Editing a nanobody against Na(+)-translocating NADH-quinone reductase subunit C

The target is Na(+)-translocating NADH-quinone reductase subunit C from Pseudomonas.

Target sequence: MTDVHGLVAGSVPAEQFDLLLEGTDIRGVKVSAALKLHLVNGLTPKEACEQTGADRSQFSLRLKSIRIVNDRVARLVKFYAIA

Starting nanobody, numbered sequentially along the chain: QVQLVESGGGLVQAGGSLRLSCAVSGRIPSTDDFGWFRQAPGKEREFVATILSKVGFTLYADSVKGRFTISRDTAKNMVFLQMNSLKIEDTALYYCAVLEFKHDPYPVTVSNVAYWGQGTQVTVSS

The predicted pose of the binder on its target:
Amino acid sequence: MTDVHGLVAGSVPAEQFDLLLEGTDIRGVKVSAALKLHLVNGLTPKEACEQTGADRSQFSLRLKSIRIVNDRVARLVKFYAIA
Amino acid sequence: QVQLVESGGGLVQAGGSLRLSCAVSGRIPSTDDFGWFRQAPGKEREFVATILSKVGFTLYADSVKGRFTISRDTAKNMVFLQMNSLKIEDTALYYCAVLEFKHDPYPVTVSNVAYWGQGTQVTVSS
């Protein structure tokens, strides 16, 4: 996974985050809140987990899940691109 | 002790709207996290929505997402559930709750509830 696909912390629109989250099976309330704070609002992983009470190792695992979904969407774009 | 008193329930036609209110009294809960649950006749009590008041994060059950909105008024010590586009399936006794997420839940269930309200009845007719 790389940041080349547009998941720069703090730069992710809330609607994009919500759609990406729906593409995962993440259901934990704390970790979902922490991921949003990180990707949408720009908090560091440490700050996001501290504010929500989310576990740092679970945060890291779930962030990978979101990035995998985002990478799959990015690779699919060419099949939906307007000519 | 924390006390939760729900109001705003009633009879409404399908497609209609209701706003539920929850007055919070007593000492401030340790989590400051609130939610709504519901129980339809013959079914188990199920999660509807939660708000993590400190960070303003909200989460909804799939069945109500896009139709229901949870909110908090900290100045009045109130929690609300705005219910739009109501369906017959939304008929239930609705409970306000204080949530305590000791472990990050998967999914949010009754086991995450520290305190319950008494409930307010919502009945959706065709």

All structures and outcomes here come from computer prediction, and none is measured in an experiment.

The first mutant carries F101L in the nanobody's CDR3 and is predicted to improve binding. F101 packs against target V29 and K30 and makes a backbone hydrogen bond to K30. Leucine keeps that bond and the V29 contact but loses the K30 packing, while binder V55 gains a contact with target T52. A smaller hydrophobic side chain may let the nanobody settle more comfortably. This mutant becomes the reference, the best design so far, on which later edits are made and judged.

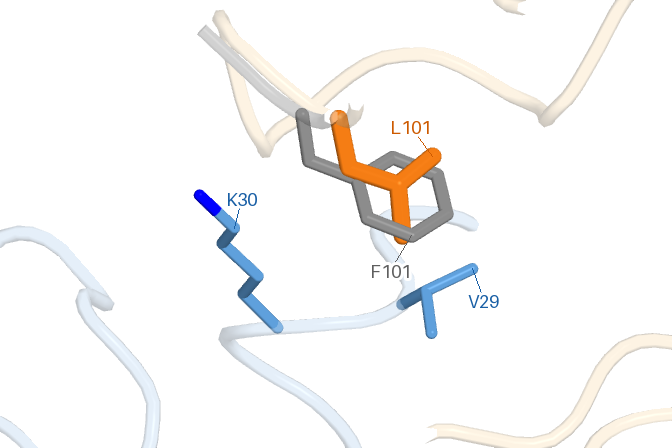
F101L beside target V29 and K30, with the old side chain gray, the new one orange and target residues blue. In every panel, a dashed line is a polar contact in that particular model; only those that persist from model to model count as bonds in the text.

Three CDR3 edits, L101I, D104N and Y106F, together are predicted to impair binding. The mutant has no reliable placement on the target, so only the old contacts offer clues. Binder D104 lies against target G28 and K30 and hydrogen bonds to the backbone of V29, K30 and V31, whereas binder Y106 only grazes the target. Asparagine may suit that backbone less well than a charged carboxylate, but the edits cannot be separated.

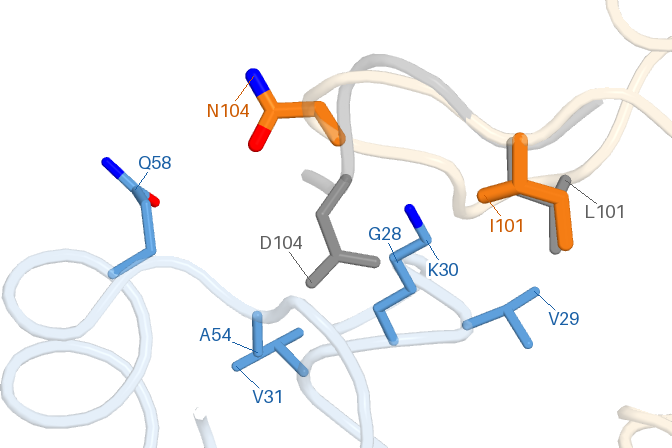
D104N and L101I, overlaid on the reference pose, near target G28, V29, K30 and V31.

In CDR2, the combination of V55S, F57Y and L59Q is expected to impair binding. In the reference, V55 touches target L37, Q51 and T52, F57 covers target V29, S32, A33 and K36, and L59 meets target V29. All three replacements are more polar, and the mutant finds no dependable pose. The set may give up too much hydrophobic contact.

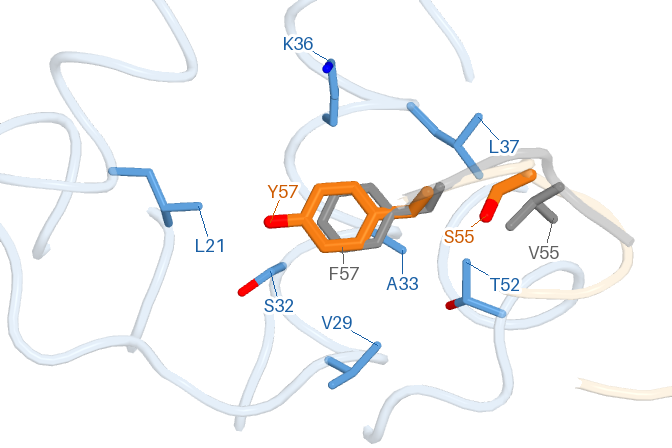
F57Y and V55S among target V29, S32, A33, K36, L37 and T52.

Pairing F57H with V108S is predicted to impair binding severely. Histidine puts a smaller, polar ring where phenylalanine lies across the target helix, and serine replaces a CDR3 valine that brushes target V29. No convincing complex emerges. Both edits remove nonpolar surface near V29, which offers a plausible shared cause.

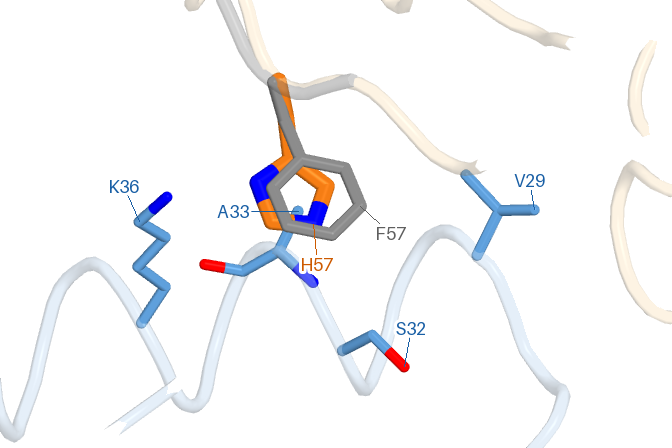
F57H, overlaid on the reference pose, with target V29, S32, A33 and K36.

V55P with L59T also brings a large predicted impairment of binding, and the pose is uncertain. Proline restricts the CDR2 backbone where valine meets target L37, Q51 and T52. Threonine is shorter and more polar than the leucine that reaches target V29. Either a distorted loop or lost packing could be responsible.

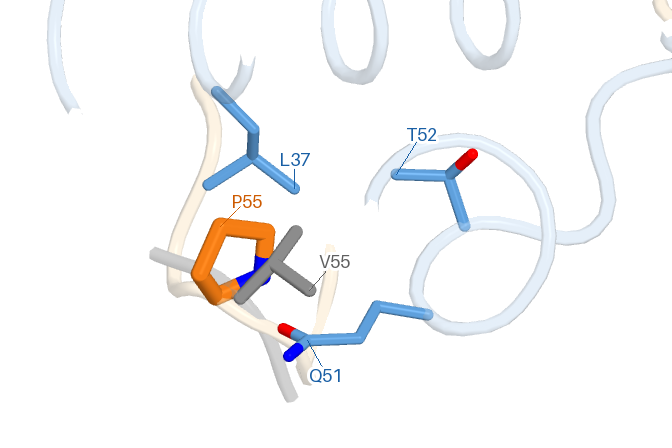
V55P, overlaid on the reference pose, near target L37, Q51 and T52.

Y106E, in CDR3, is predicted to improve binding. The tyrosine only skims target R27 and G28. Glutamate packs against both and forms a salt bridge with target R62. With two arginines nearby, a negative charge seems more useful here than a loosely engaged ring. The mutant is the new reference.

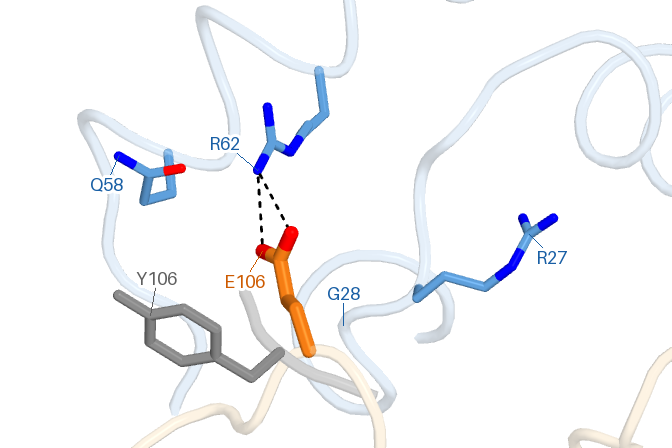
Y106E with target R27, G28, Q58 and R62.

Combining D104G and E106P is expected to impair binding sharply. Glycine removes the side chain of the residue that bonds to the target backbone at V29 through V31, and proline cannot make the salt bridge to target R62. CDR3 loses two carboxylates while its backbone flexibility changes, and no trustworthy pose remains. The share of each edit is unknown.

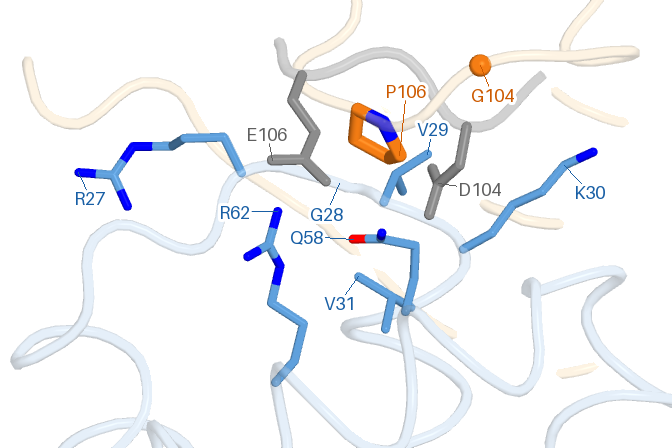
E106P and D104G, overlaid on the reference pose, beside target R27 through V31 and R62.

For P107W, the prediction is impaired binding. Proline and tryptophan alike make only glancing contact with target R27, and the differences appear elsewhere. Binder H103 and P105 gain backbone hydrogen bonds with target K30 and V29, respectively, but binder T50 and F57 lose target V29, and binder V55 loses target T52. The CDR3 edit appears to shift the nanobody at the expense of packing around CDR2.

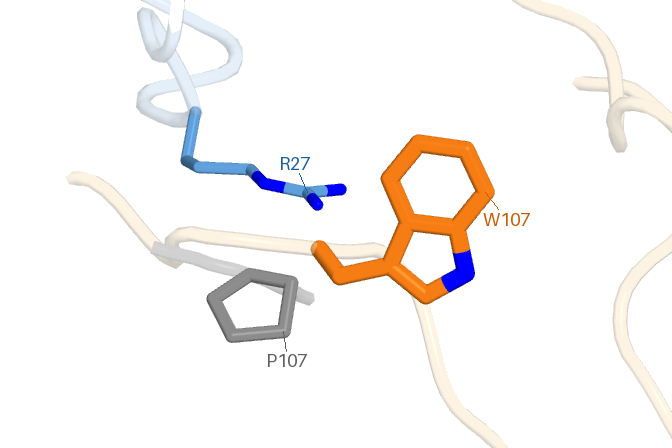
P107W next to target R27.

L59M and N112D together are predicted to improve binding. The long, flexible methionine keeps leucine's contact with target V29 and also reaches target R27. Position 112, in CDR3, has no consistent target contact before or after. The extra packing is the visible explanation, although the added negative charge could also help near this basic patch. Both edits pass into the reference.

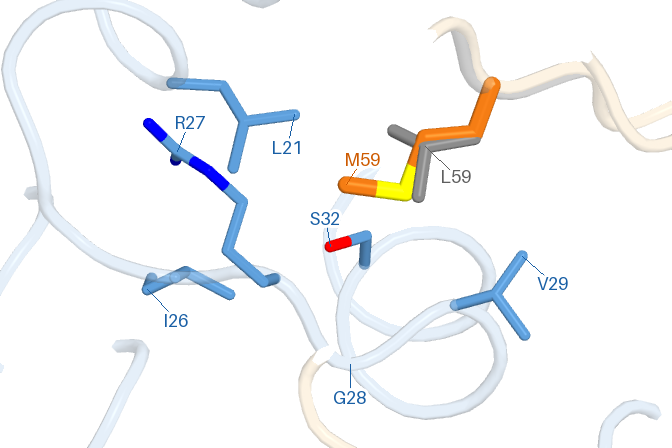
L59M near target I26, R27, G28 and V29.

On its own, F57K is predicted to impair binding greatly. The ring that rests on target V29, S32, A33 and K36 gives way to a flexible, positive side chain, and the nanobody can no longer be placed reliably. Lysine probably fails to replace the broad packing surface, and it may be repelled by target K36 and K30.

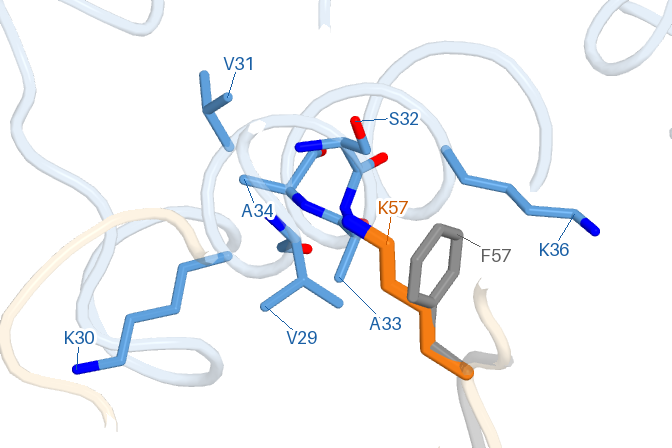
F57K, overlaid on the reference pose, with target V29 through A34 and K36.

The mutant with L52N, F57Y and L101Y is expected to impair binding heavily. Asparagine replaces a CDR2 leucine that packs on target V29, position 57 gains a hydroxyl, and a large ring returns to position 101, beside target K30. The resulting pose is too uncertain to read. Added polarity at 52 and crowding at 101 are both possible causes.

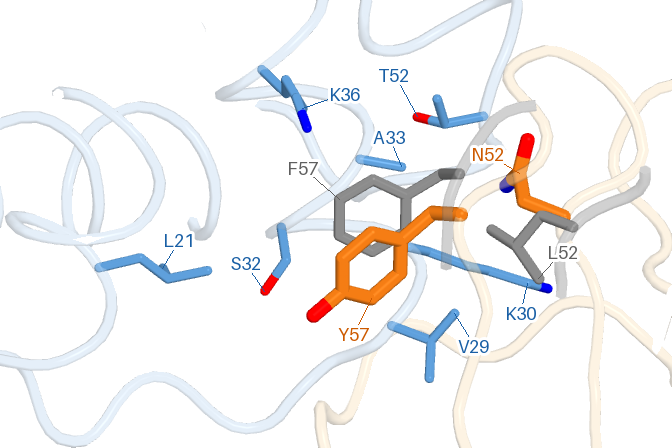
F57Y and L52N around target V29, S32, A33, K36 and T52.

F57Y alone leaves predicted binding essentially unchanged. Tyrosine covers the same four target residues as phenylalanine. Elsewhere, binder K65 gains a salt bridge with target E22, while binder D62 loses one with target R27 and binder V55 loses target L37. The hydroxyl seems tolerated, which suggests that the earlier mutants containing F57Y suffered mainly from their other edits. The reference keeps F57.

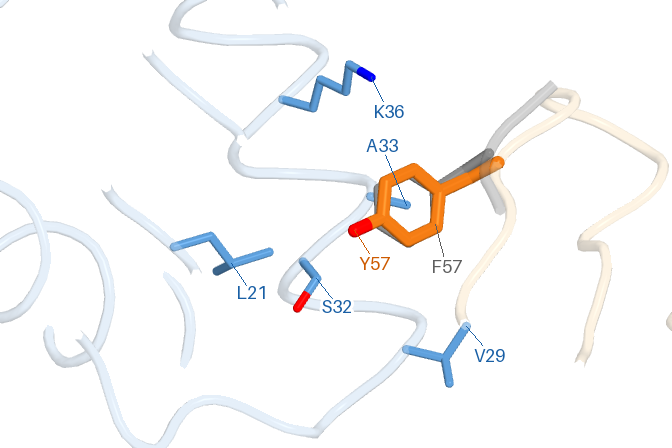
F57Y with target L21, V29, S32, A33 and K36.

With F57S, E106N and V108A, the model predicts strongly impaired binding. Serine removes the ring from the target helix, asparagine removes the charge paired with target R62, and alanine shortens a side chain that now packs on target V29. Contacts in both loops are undermined at once, which may explain why no clear pose is found.

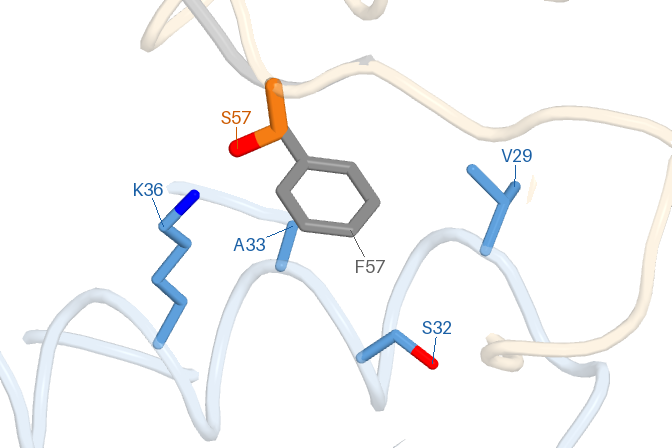
F57S, overlaid on the reference pose, facing target V29, S32, A33 and K36.

P107W, made this time on the reference containing M59 and D112, is predicted to impair binding by a wide margin. Tryptophan now packs against target R27, which proline hardly reaches. However, neighboring binder E106 loses its packing on target R27 and G28 and its salt bridge with target R62. The new contact apparently costs more than it provides.

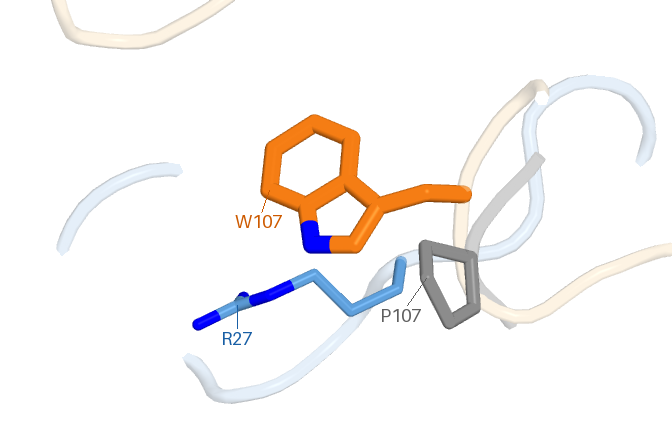
P107W alongside target R27.

The combination of F57Y, P105E and P107W is predicted to improve binding. Y57 retains the four helix contacts, E105 only brushes target R27, and W107 packs against that arginine. Binder E106 gains a salt bridge with target R27, while binder M59 and D62 lose their contacts with it and binder T50 loses target V29.

On the same reference, F57Y alone is neutral and P107W alone is unfavorable, so the benefit seems to depend on context. Replacing P105 may free the loop to accommodate both the tryptophan and a salt bridge, but P105E is never tested alone. All three edits enter the reference.

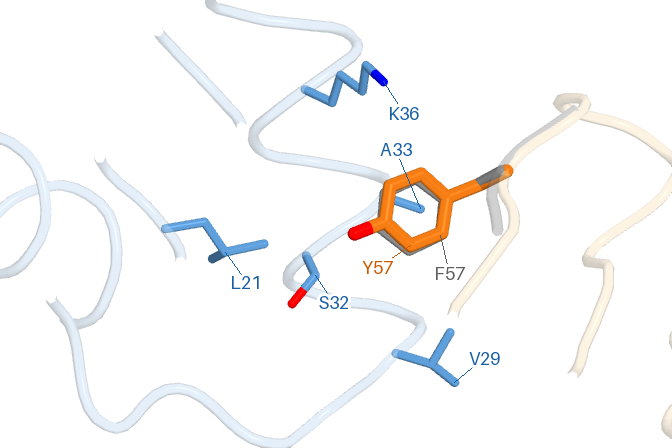
F57Y against target V29, S32, A33 and K36.

V55T together with E106F is expected to impair binding substantially. Threonine resembles valine in shape but is more polar, and it makes only faint contact with target L37, Q51 and T52. Phenylalanine gives up the salt bridge with target R27 and just grazes R27 and G28, much as the original tyrosine does. Binder T50 regains target V29, apparently too little to offset two loosened sites.

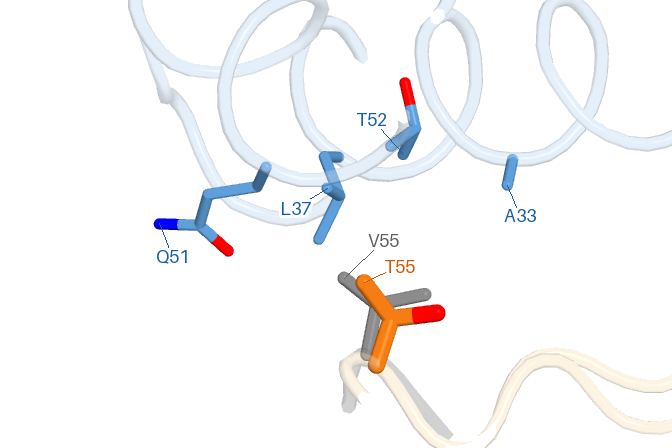
V55T near target A33, L37, Q51 and T52.

A large impairment of binding is predicted for V55I with Y57H. Isoleucine, though larger than valine, keeps only target T52 among its three contacts. Histidine hydrogen bonds to target S32 and packs on S32 and A33, but no longer covers V29 or K36. Binder T50 picks up target V29 as binder V108 loses it. One new hydrogen bond seems a poor exchange for so much packing.

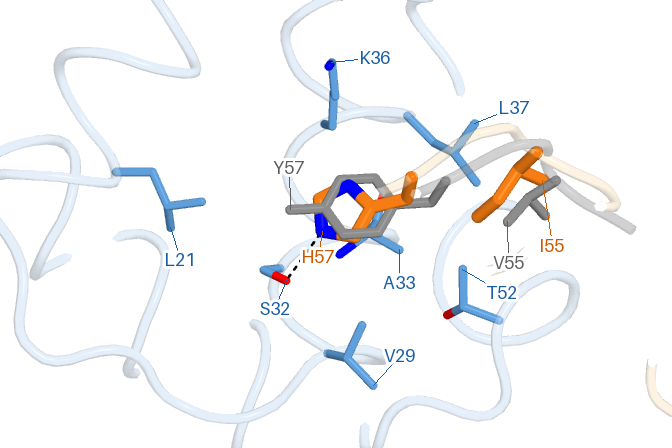
Y57H and V55I among target V29, S32, A33, K36, L37 and T52.

L52F is predicted to impair binding markedly. Leucine packs on target V29, whereas phenylalanine contacts target A33 and T52 instead, and binder V55 loses target Q51. The ring probably does not fit the leucine's space, so staying hydrophobic is not enough here.

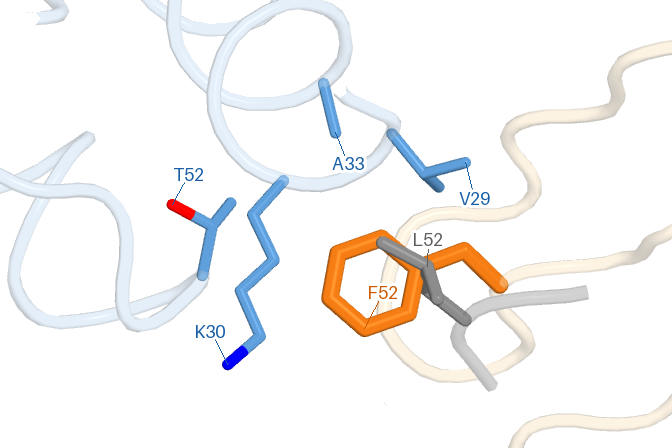
L52F with target V29, K30, A33 and T52.

The best design overall is the reference carrying F57Y, L59M, F101L, P105E, Y106E, P107W and N112D. Its interface is modelled with confidence, and it is predicted to bind far better than the starting nanobody.

Its sequence is: QVQLVESGGGLVQAGGSLRLSCAVSGRIPSTDDFGWFRQAPGKEREFVATILSKVGYTMYADSVKGRFTISRDTAKNMVFLQMNSLKIEDTALYYCAVLELKHDEEWVTVSDVAYWGQGTQVTVSS

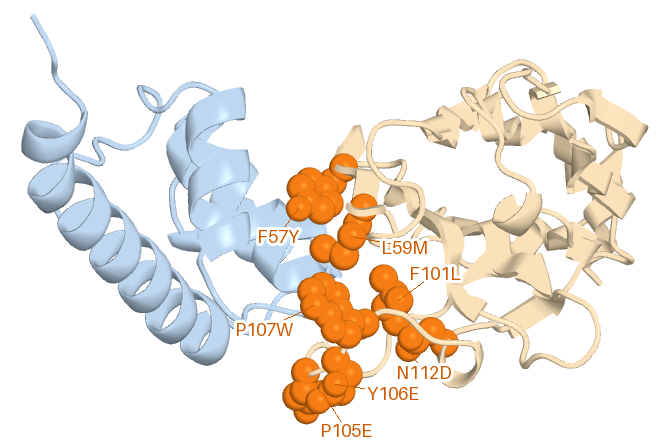
The whole final complex, with the target pale blue, the binder pale orange and side chains that differ from the start as orange spheres.

For this target, the predictions favor a snug, largely hydrophobic cluster around target V29, supplied by binder L52, Y57, M59, L101 and V108. Position 57 does best with phenylalanine or tyrosine lying across target V29, S32, A33 and K36. Leucine is preferred to phenylalanine at both 52 and 101. Valine suits position 55, against target L37, Q51 and T52, although its alternatives appear only alongside other edits.

In CDR3, the predictions favor acidic side chains facing the basic target loop. Binder D104 bonds to the target backbone from V29 to V31, and every mutant that replaces it fares worse, though none changes it alone. Glutamate at 106 pairs with target R62 or R27, depending on the surrounding sequence. Tryptophan at 107 is favored only in the company of E105 and Y57.

The changes to avoid are a positive charge at 57, extra bulk at 52, and combinations that put small or polar residues into the hydrophobic cluster or strip the carboxylates from 104 and 106.